Reading a nanobody interface against an MliC family protein

A phenylalanine flanked by isoleucines, a leucine and a valine marks a greasy patch on this target, an MliC family protein from Bacteroidota. The binder is a 118-residue nanobody. All structures and binding outcomes here are computed, and none has been measured.

Target sequence: MKNIILVSSLCFTSIFVACNHAPKTKPSSEGISKEKSETKEDLAPYTLTDNEGKTLTIEFNHKRDQVSLNFNGENIILRIEKPASGIWYKNDLYELRGKGNDVELTKEGKVIFTHNDEIITAEAKDKSGQTLYMEFNNTVRTATLTLGEETIELVDQKPASGMWYKNDHYEFRGKGEKVELSKDGKIIFQN

Starting binder: QVQLQESGGGLVQAGGSLRLSCAASGYTFSLYSMGWYRQAPGKEREFVAAITWDGSTYYADSVKGRFTISRDNAKNTVYLQMNSLKPEDTAVYYCAARSRSSEFRFYWGQGTQVTVSS

Co-folded model of the target and the binder:
């Protein structure tokens, strides 16, 4: 009797109407299905891409301390492990490990997917000898600046040329090797 | 050290409205996607609404058209405007945050009780 109730997961595991479609050569219908109602269980599922163009789609299930992965058309359910730091999810066959957005997926110990964000670091000095440390995450289009003991996180404004990052209080602009950082409209670093 | 604190919960009659707030500290708020989850007694926590760092919004089907999520980056606050409340909306509402630069890390508030009486 109870096993028949588990059949409800079987009826539900056919998942999406899109899984029942037969058109293999026309995946464009997936874009149209996004206009329809979606069941959301997460702030937003997100997709990572490796160097070969393979994608890993990730959705968290906070109810069960699990993550659902879609990779190469396969759905993979992993449970959280309790690492001292970083990311660690696994099941009997697969393991997802990483830090930040950088992750590695292994199957039976063999790496099958790797993603690393594009991080570029730089520094500049002003005439007084202050050093501005800059870390640009070009994958998610952010900048982290360090000036003295202050750490400042900024968002790319997508300028036609040069660099332009800001948040509610700070604005960072640059072109070539010249950079300028202002706080509430007042320049606090300029080389 | 991300810290989230919900407020604005309380008792309201069916058909009424409440506005929840979640004040955030310890991070650059504009880099985070923010959301609301809820949990009724004896039930699993469920997604309610989200607003991404770029302002895109998402809603659970059960609240679409009745609830509106918004954010004020200058005040480091996310809001949930809840209209046309039903008894089935009764739950503890939790604010959640997720960074663009660390999508696997979730931060949770302590929750605020919303009770909708018929």
């Amino acid at each position: 009797m109870k096993n028949i109730i588990l059949v409800s997961s079987l009826c539900f595991t056919s998942i999406f109407v899109a899984c029942n479609h037969a058109p293999k050569t026309k995946p464009s219908s997936e874009g149209i299905s996004k206009e329809k109602s979606e069941t959301k269980e997460d702030l937003a599922p997100y997709t990572l891409t490796d160097n070969e163009g393979k994608t890993l789609t990730i959705e968290f299930n906070h109810k069960r301390d699990q993550v659902s992965l879609n990779f190469n058309g396969e759905n993979i359910i992993l449970r959280i492990e309790k690492p001292a730091s970083g990311i660690w999810y696994k099941n009997d066959l697969y393991e997802l490990r990483g830090k930040g957005n950088d992750v590695e997926l292994t199957k039976e110990g063999k790496v099958i997917f790797t993603h690393n964000d594009e991080i570029i670091t730089a520094e500049a000095k002003d005439k007084s000898g202050q050093t501005l440390y800059m870390e640009f995450n070009n994958t998610v289009r952010t900048a982290t600046l360090t000036l003295g003991e202050e750490t400042i996180e900024l968002v790319d404004q997508k300028p036609a040329s040069g660099m332009w990052y800001k948040n509610d209080h700070y604005e960072f602009r640059g072109k070539g090797e010249k950079v300028e950082l202002s706080k509430d409209g007042k320049i606090i670093f300029q080389n | 050290q991300v810290q989230l604190q919900e407020s604005g919960g309380g008792l309201v009659q069916a058909g009424g409205s409440l506005r929840l707030s979640c004040a955030a500290s310890g991070y650059t708020f504009s880099l985070y996607s923010m959301g609301w989850y809820r949990q009724a007694p004896g039930k699993e926590r469920e997604f309610v609404a989200a607003i991404t760092w770029d302002g895109s919004t998402y809603y659970a089907d059960s609240v679409k058209g009745r609830f509106t999520i918004s954010r004020d980056n200058a005040k480091n606050t996310v809001y949930l405007q809840m209209n046309s409340l039903k008894p089935e909306d009764t739950a503890v509402y939790y604010c959640a945050a997720r960074s663009r630069s660390s999508e696997f890390r979730f931060y949770w508030g302590q929750g605020t009780q919303v009770t909708v009486s018929s």

Numbering runs sequentially along each chain, without an antibody numbering scheme. The target's phenylalanine is Phe60, and the binder reaches it with its third binding loop, CDR3. Beside it lies a target loop carrying Asp42 and Leu43, while the binder's CDR1 meets a separate strand at Glu153. Substitutions always refer to the binder, and each variant is compared with the parent sequence, the best design so far.

Problem: Would a variant with R98S, F104V and F106S in CDR3 bind less well than the parent sequence?

Solution: Yes, it is predicted to bind less well. In the parent, Arg98 forms a salt bridge with target Asp42, Phe104 sits among target Tyr46, Ile58, Phe60, Ile87, Leu96 and Val103, and Phe106 rests on target Leu43, Phe60 and His62. Smaller side chains probably leave these surfaces uncovered, but the variant has no reliable pose and no single substitution can be blamed.

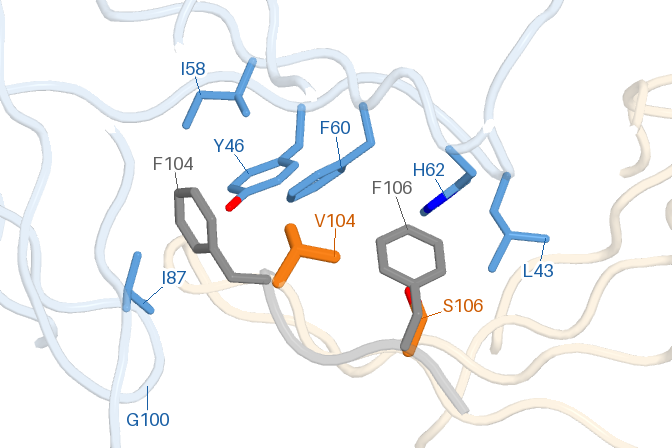
F104V and F106S laid onto the parent pose near target Leu43, Ile58, Phe60 and His62, with old side chains gray, new ones orange and target residues blue. The close-ups each come from a single predicted structure, whose polar contacts are dashed; a bond that most other predictions lack is treated as absent in the text.

Problem: Does R100Y, in CDR3, make the binder hold the target better?

Solution: No, predicted binding worsens. Arg100 hydrogen-bonds to the backbone of target Val140 and, through its own backbone, to target Asn101. A rigid ring may be a poor stand-in for arginine's flexible reach, although the variant's placement is too uncertain to show this.

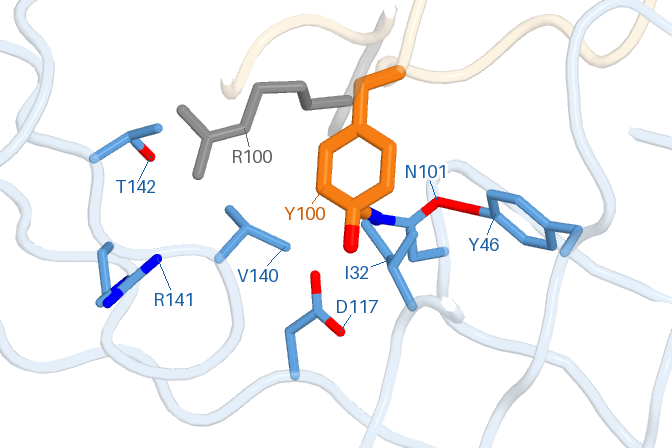
R100Y with target Asn101, Asp117, Val140 and Thr142.

Problem: Do L31S and G35A in CDR1, together with R98K, raise, lower or preserve binding?

Solution: They lower it in the prediction. Leu31 lies against target Thr142, Glu153 and Val155, while Gly35 only grazes target Leu43. Lysine keeps Arg98's charge but lacks its broad, hydrogen-bonding tip. Without a dependable pose, the cause stays open.

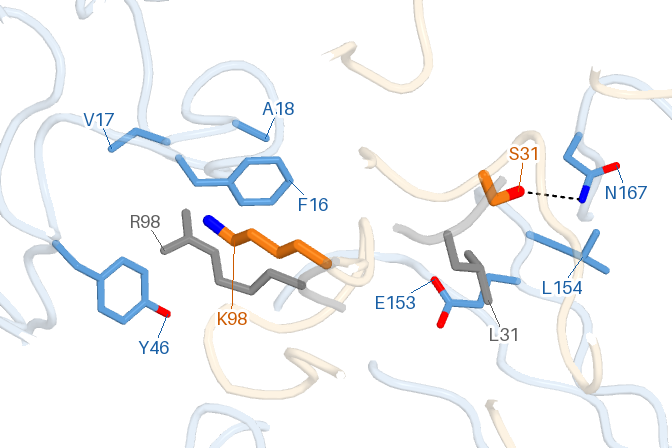
R98K and L31S with target Tyr46, Glu153, Leu154 and Asn167.

Problem: After R98Y, S101Q and S102G, all in CDR3, does binding go down?

Solution: Yes, modelled binding goes down. The two serines only brush target Gly100 and Asn101, whereas tyrosine cannot reproduce Arg98's salt bridge. Lost charge is one possible cause, and glycine might loosen the loop, but no convincing pose emerges.

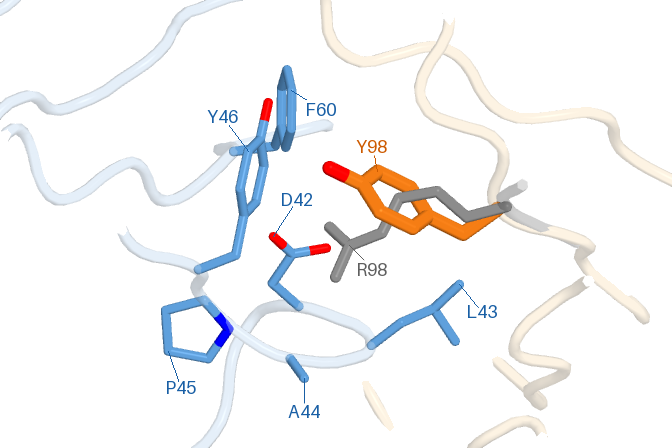
R98Y laid onto the parent pose beside target Asp42, Leu43, Ala44 and Tyr46.

Problem: Assume E103I is introduced in CDR3. Is binding predicted to drop?

Solution: No, it is predicted to rise. Like the glutamate, Ile103 lies on target Tyr46 and makes a backbone hydrogen bond to Asn101, but it also packs against target Leu48 and Asn101. A nonpolar side chain plausibly suits this greasy edge better than a charge. The pose shifts, with binder Ser102 gaining a backbone bond to Asn101 and Phe104 leaving Tyr46. E103I joins the parent sequence.

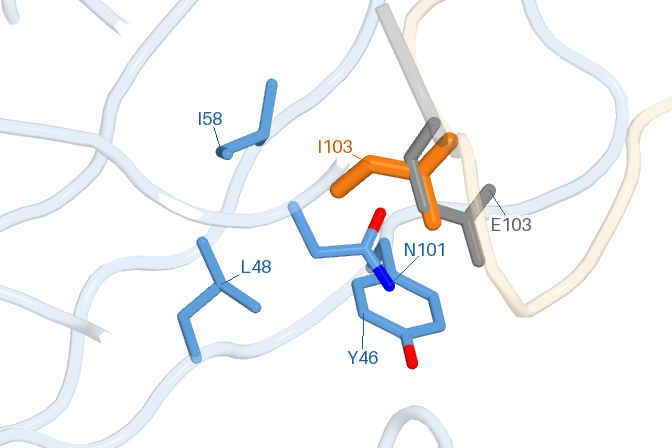
E103I with target Tyr46, Leu48, Ile58 and Asn101.

Problem: Would A50G in CDR2, with S102T and F106Y in CDR3, bind less well than the parent sequence?

Solution: No, it is predicted to bind far better. Tyr106 keeps the ring's contacts with target Leu43, Phe60 and His62 and adds a hydrogen bond to Asp42. Gly50 largely gives up Leu43, but in the shifted pose binder Tyr58 packs there and bonds to the backbone of target Ala44. The backbone bond to target Asn101 passes from binder position 102 to Ser101. The new hydroxyl is an appealing explanation, though its share is not isolated. All three substitutions are kept.

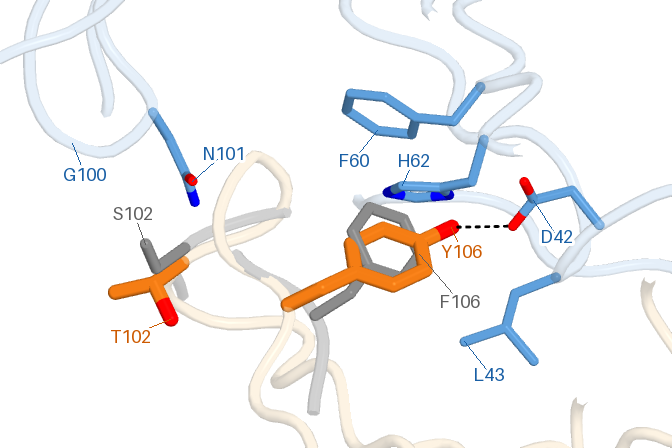
F106Y and S102T with target Asp42, Leu43, Phe60, His62 and Asn101.

Problem: Do Y59I in CDR2, R98K and T102I together improve binding?

Solution: No, predicted binding is much worse. Tyr59 and Thr102 make only glancing contacts. Arg98, in this parent, pairs with target Glu35, lies along Leu43 and Tyr46, and bonds to the Ala44 backbone. Suspicion therefore falls on the lysine, but the variant has no trustworthy pose to confirm it.

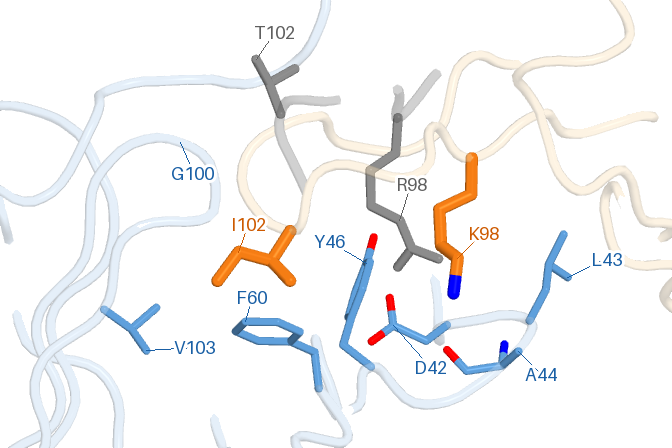
R98K and T102I with target Asp42, Leu43, Ala44, Tyr46 and Gly100.

Problem: Does Y106H raise, lower or preserve binding?

Solution: It lowers computed binding sharply. Histidine still meets target Phe60 and His62, and hydrogen-bonds to the latter, but loses Leu43 and the bond to Asp42. A new bond from binder Asn76 to target Asp168 does not compensate. The smaller ring seems unable to span both the greasy patch and the acidic loop.

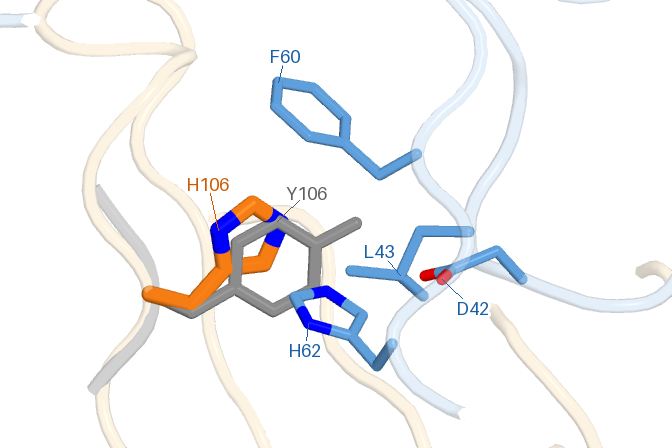
Y106H with target Asp42, Leu43, Phe60 and His62.

Problem: After F104H, does binding go down?

Solution: Yes, the predicted fall is large. Histidine keeps target Phe60 and Ile87 but trades Ile58, Tyr89, Leu96, Asn101 and Val103 for Gly86 and Lys99. Binder Ile103 moves against Phe60 and Ile87, while binder Tyr58 loses Leu43 and Ala44. This pocket probably disfavors a polar ring.

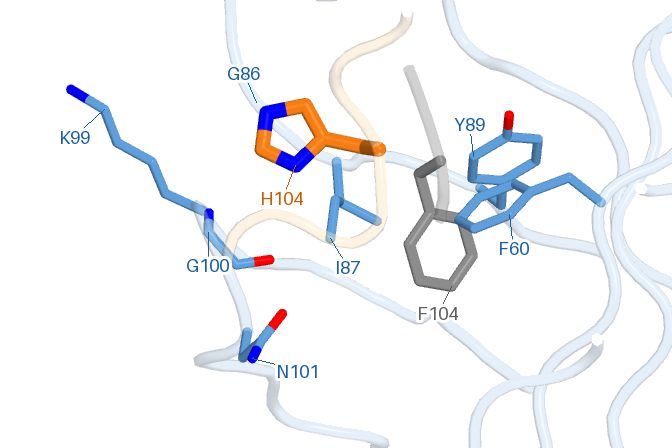
F104H with target Phe60, Gly86, Ile87, Tyr89 and Lys99.

Problem: Assume T28K, S33H and M34V are introduced in CDR1. Is binding predicted to drop?

Solution: Yes, and steeply. Thr28 hydrogen-bonds to target Asn167 and the Glu153 backbone, whereas lysine merely skims His169. His33 loses serine's bond to target Glu35, and position 34 stays peripheral. The pose shifts, and binder Leu31 leaves target Thr142. The small hydroxyl side chains may fit better here, though their effects are entangled.

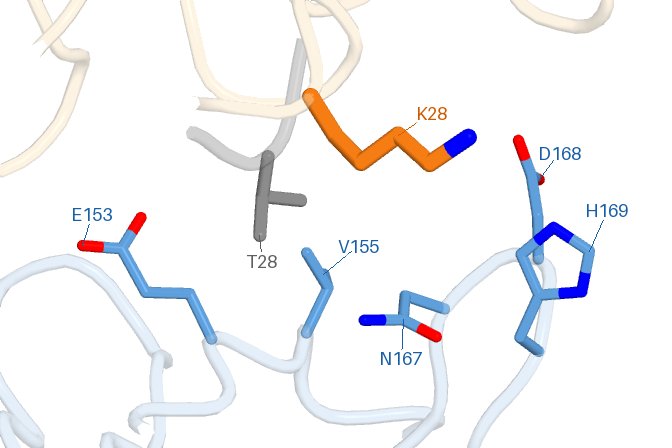
T28K with target Glu153, Val155, Asn167 and His169.

Problem: Would S56R and Y58F in CDR2, with I103L, bind less well than the parent sequence?

Solution: Yes, weaker binding is predicted. Position 56 hardly engages the target either way. Phe58 retains packing on target Ala44 but loses tyrosine's hydrogen bond there and its contacts with Ser37, Thr39 and Leu43. Leu103 no longer reaches target Leu48. Either conservative change could account for the decline.

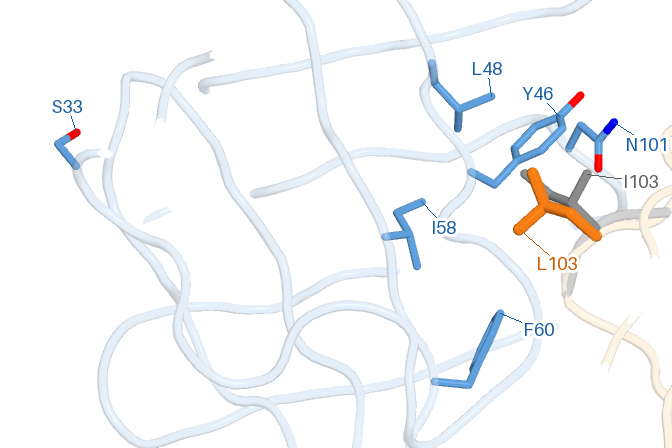
I103L with target Tyr46, Leu48, Ile58, Phe60 and Asn101.

Problem: Does S33K, in CDR1, make the binder hold the target better?

Solution: No, modelled binding is far weaker. Lysine swaps serine's bond to target Glu35 for bonds to the backbone of Ala44 and Pro45. Binder Trp53 gains target Tyr46 and Arg98 gains Phe60, but Arg98 loses its Ala44 bond and Tyr106 leaves Phe60. The long side chain appears to displace better interactions.

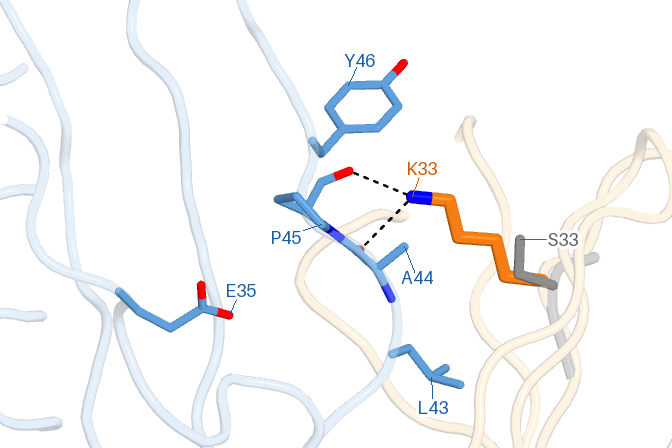
S33K with target Glu35, Leu43, Ala44 and Pro45.

Problem: Do S30N, L31T and G35L in CDR1 raise, lower or preserve binding?

Solution: They raise it in the prediction. Asn30 settles against target Asn167, Thr31 exchanges leucine's wider packing for a hydrogen bond and contact with Glu153, and Leu35 reaches Leu43. Binder Arg98 regains its salt bridge with Asp42, framework Tyr37 moves its backbone-directed bond from Leu43 to Glu41, and Tyr58 loses its Ala44 bond. Polar groups facing polar ones, and leucine facing leucine, could each contribute. All three substitutions carry forward.

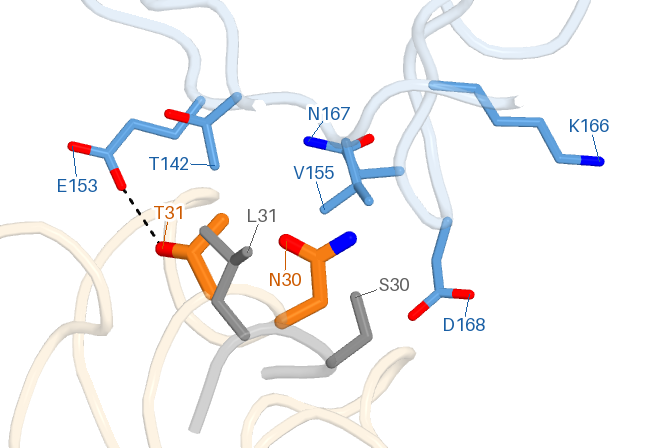
L31T and S30N with target Thr142, Glu153, Val155 and Asn167.

Problem: After Y27F, in CDR1, does binding go down?

Solution: Yes, predicted binding falls a long way. Tyr27 has no consistent contact with the target and the variant has no reliable pose, so contacts do not explain this. The hydroxyl might help shape the loop.

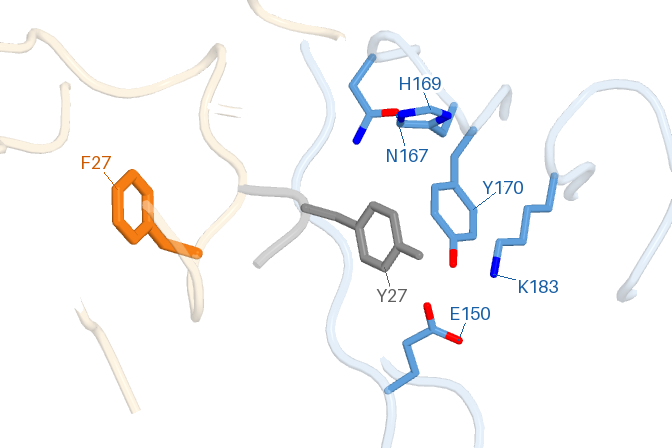
Y27F laid onto the parent pose, with target Glu150, Asn167, His169 and Tyr170.

Problem: Assume T28N, N30T and R98I are introduced. Is binding predicted to drop?

Solution: Yes, a large drop is predicted. In the parent, Thr28 rests on target Glu153 and Asn30 on Asn167. Isoleucine cannot supply Arg98's salt bridge to Asp42, but with three changes and an uncertain pose, that is only a candidate cause.

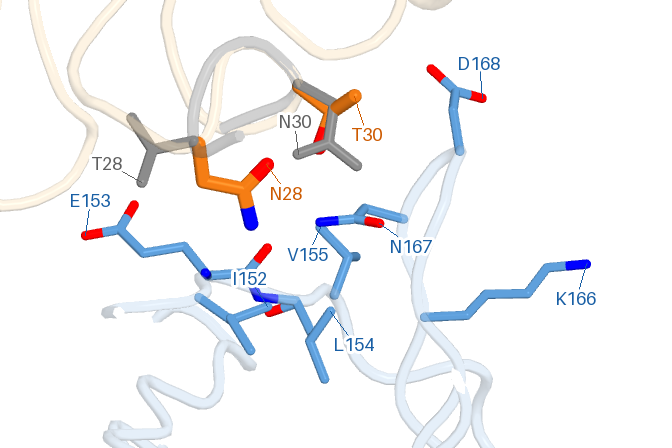
T28N and N30T laid onto the parent pose near target Glu153, Val155 and Asn167.

The best design carries S30N, L31T, G35L, A50G, S102T, E103I and F106Y. It is predicted to bind far better than the start, with a confidently modelled interface.

Final binder: QVQLQESGGGLVQAGGSLRLSCAASGYTFNTYSMLWYRQAPGKEREFVAGITWDGSTYYADSVKGRFTISRDNAKNTVYLQMNSLKPEDTAVYYCAARSRSTIFRYYWGQGTQVTVSS

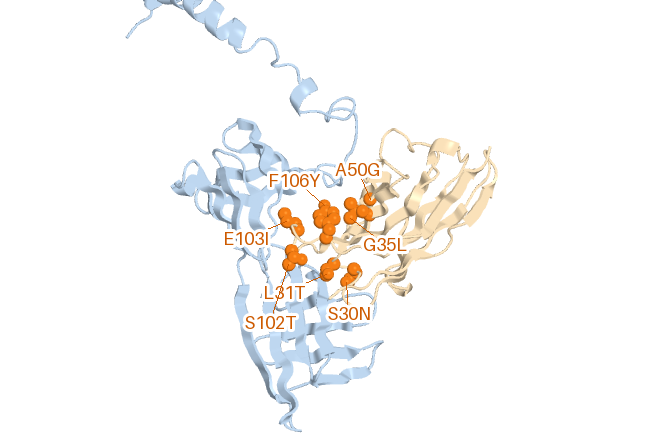
The whole final complex, with the target pale blue, the binder pale orange and side chains that differ from the start as orange spheres.

The predictions favor a hydrophobic CDR3 core: phenylalanine at 104 in the pocket around target Phe60, isoleucine at 103 against Tyr46, and tyrosine at 106 linking Phe60 and His62 to Asp42. They favor arginine at 100, reaching target Val140, and at 98, opposite Asp42, although Arg98 is never replaced alone.

Around that core, the favored design holds the target's Lys40 to Ala44 loop with Leu35, Tyr37, Phe47 and Tyr58, and offers small polar side chains at 28, 30 and 31 to target Glu153 and Asn167. Most of these preferences rest on grouped substitutions or on contacts alone. The clearest things to avoid, by prediction, are histidine at 104 or 106, tyrosine at 100, lysine at 33, and removing the hydroxyl of Tyr27.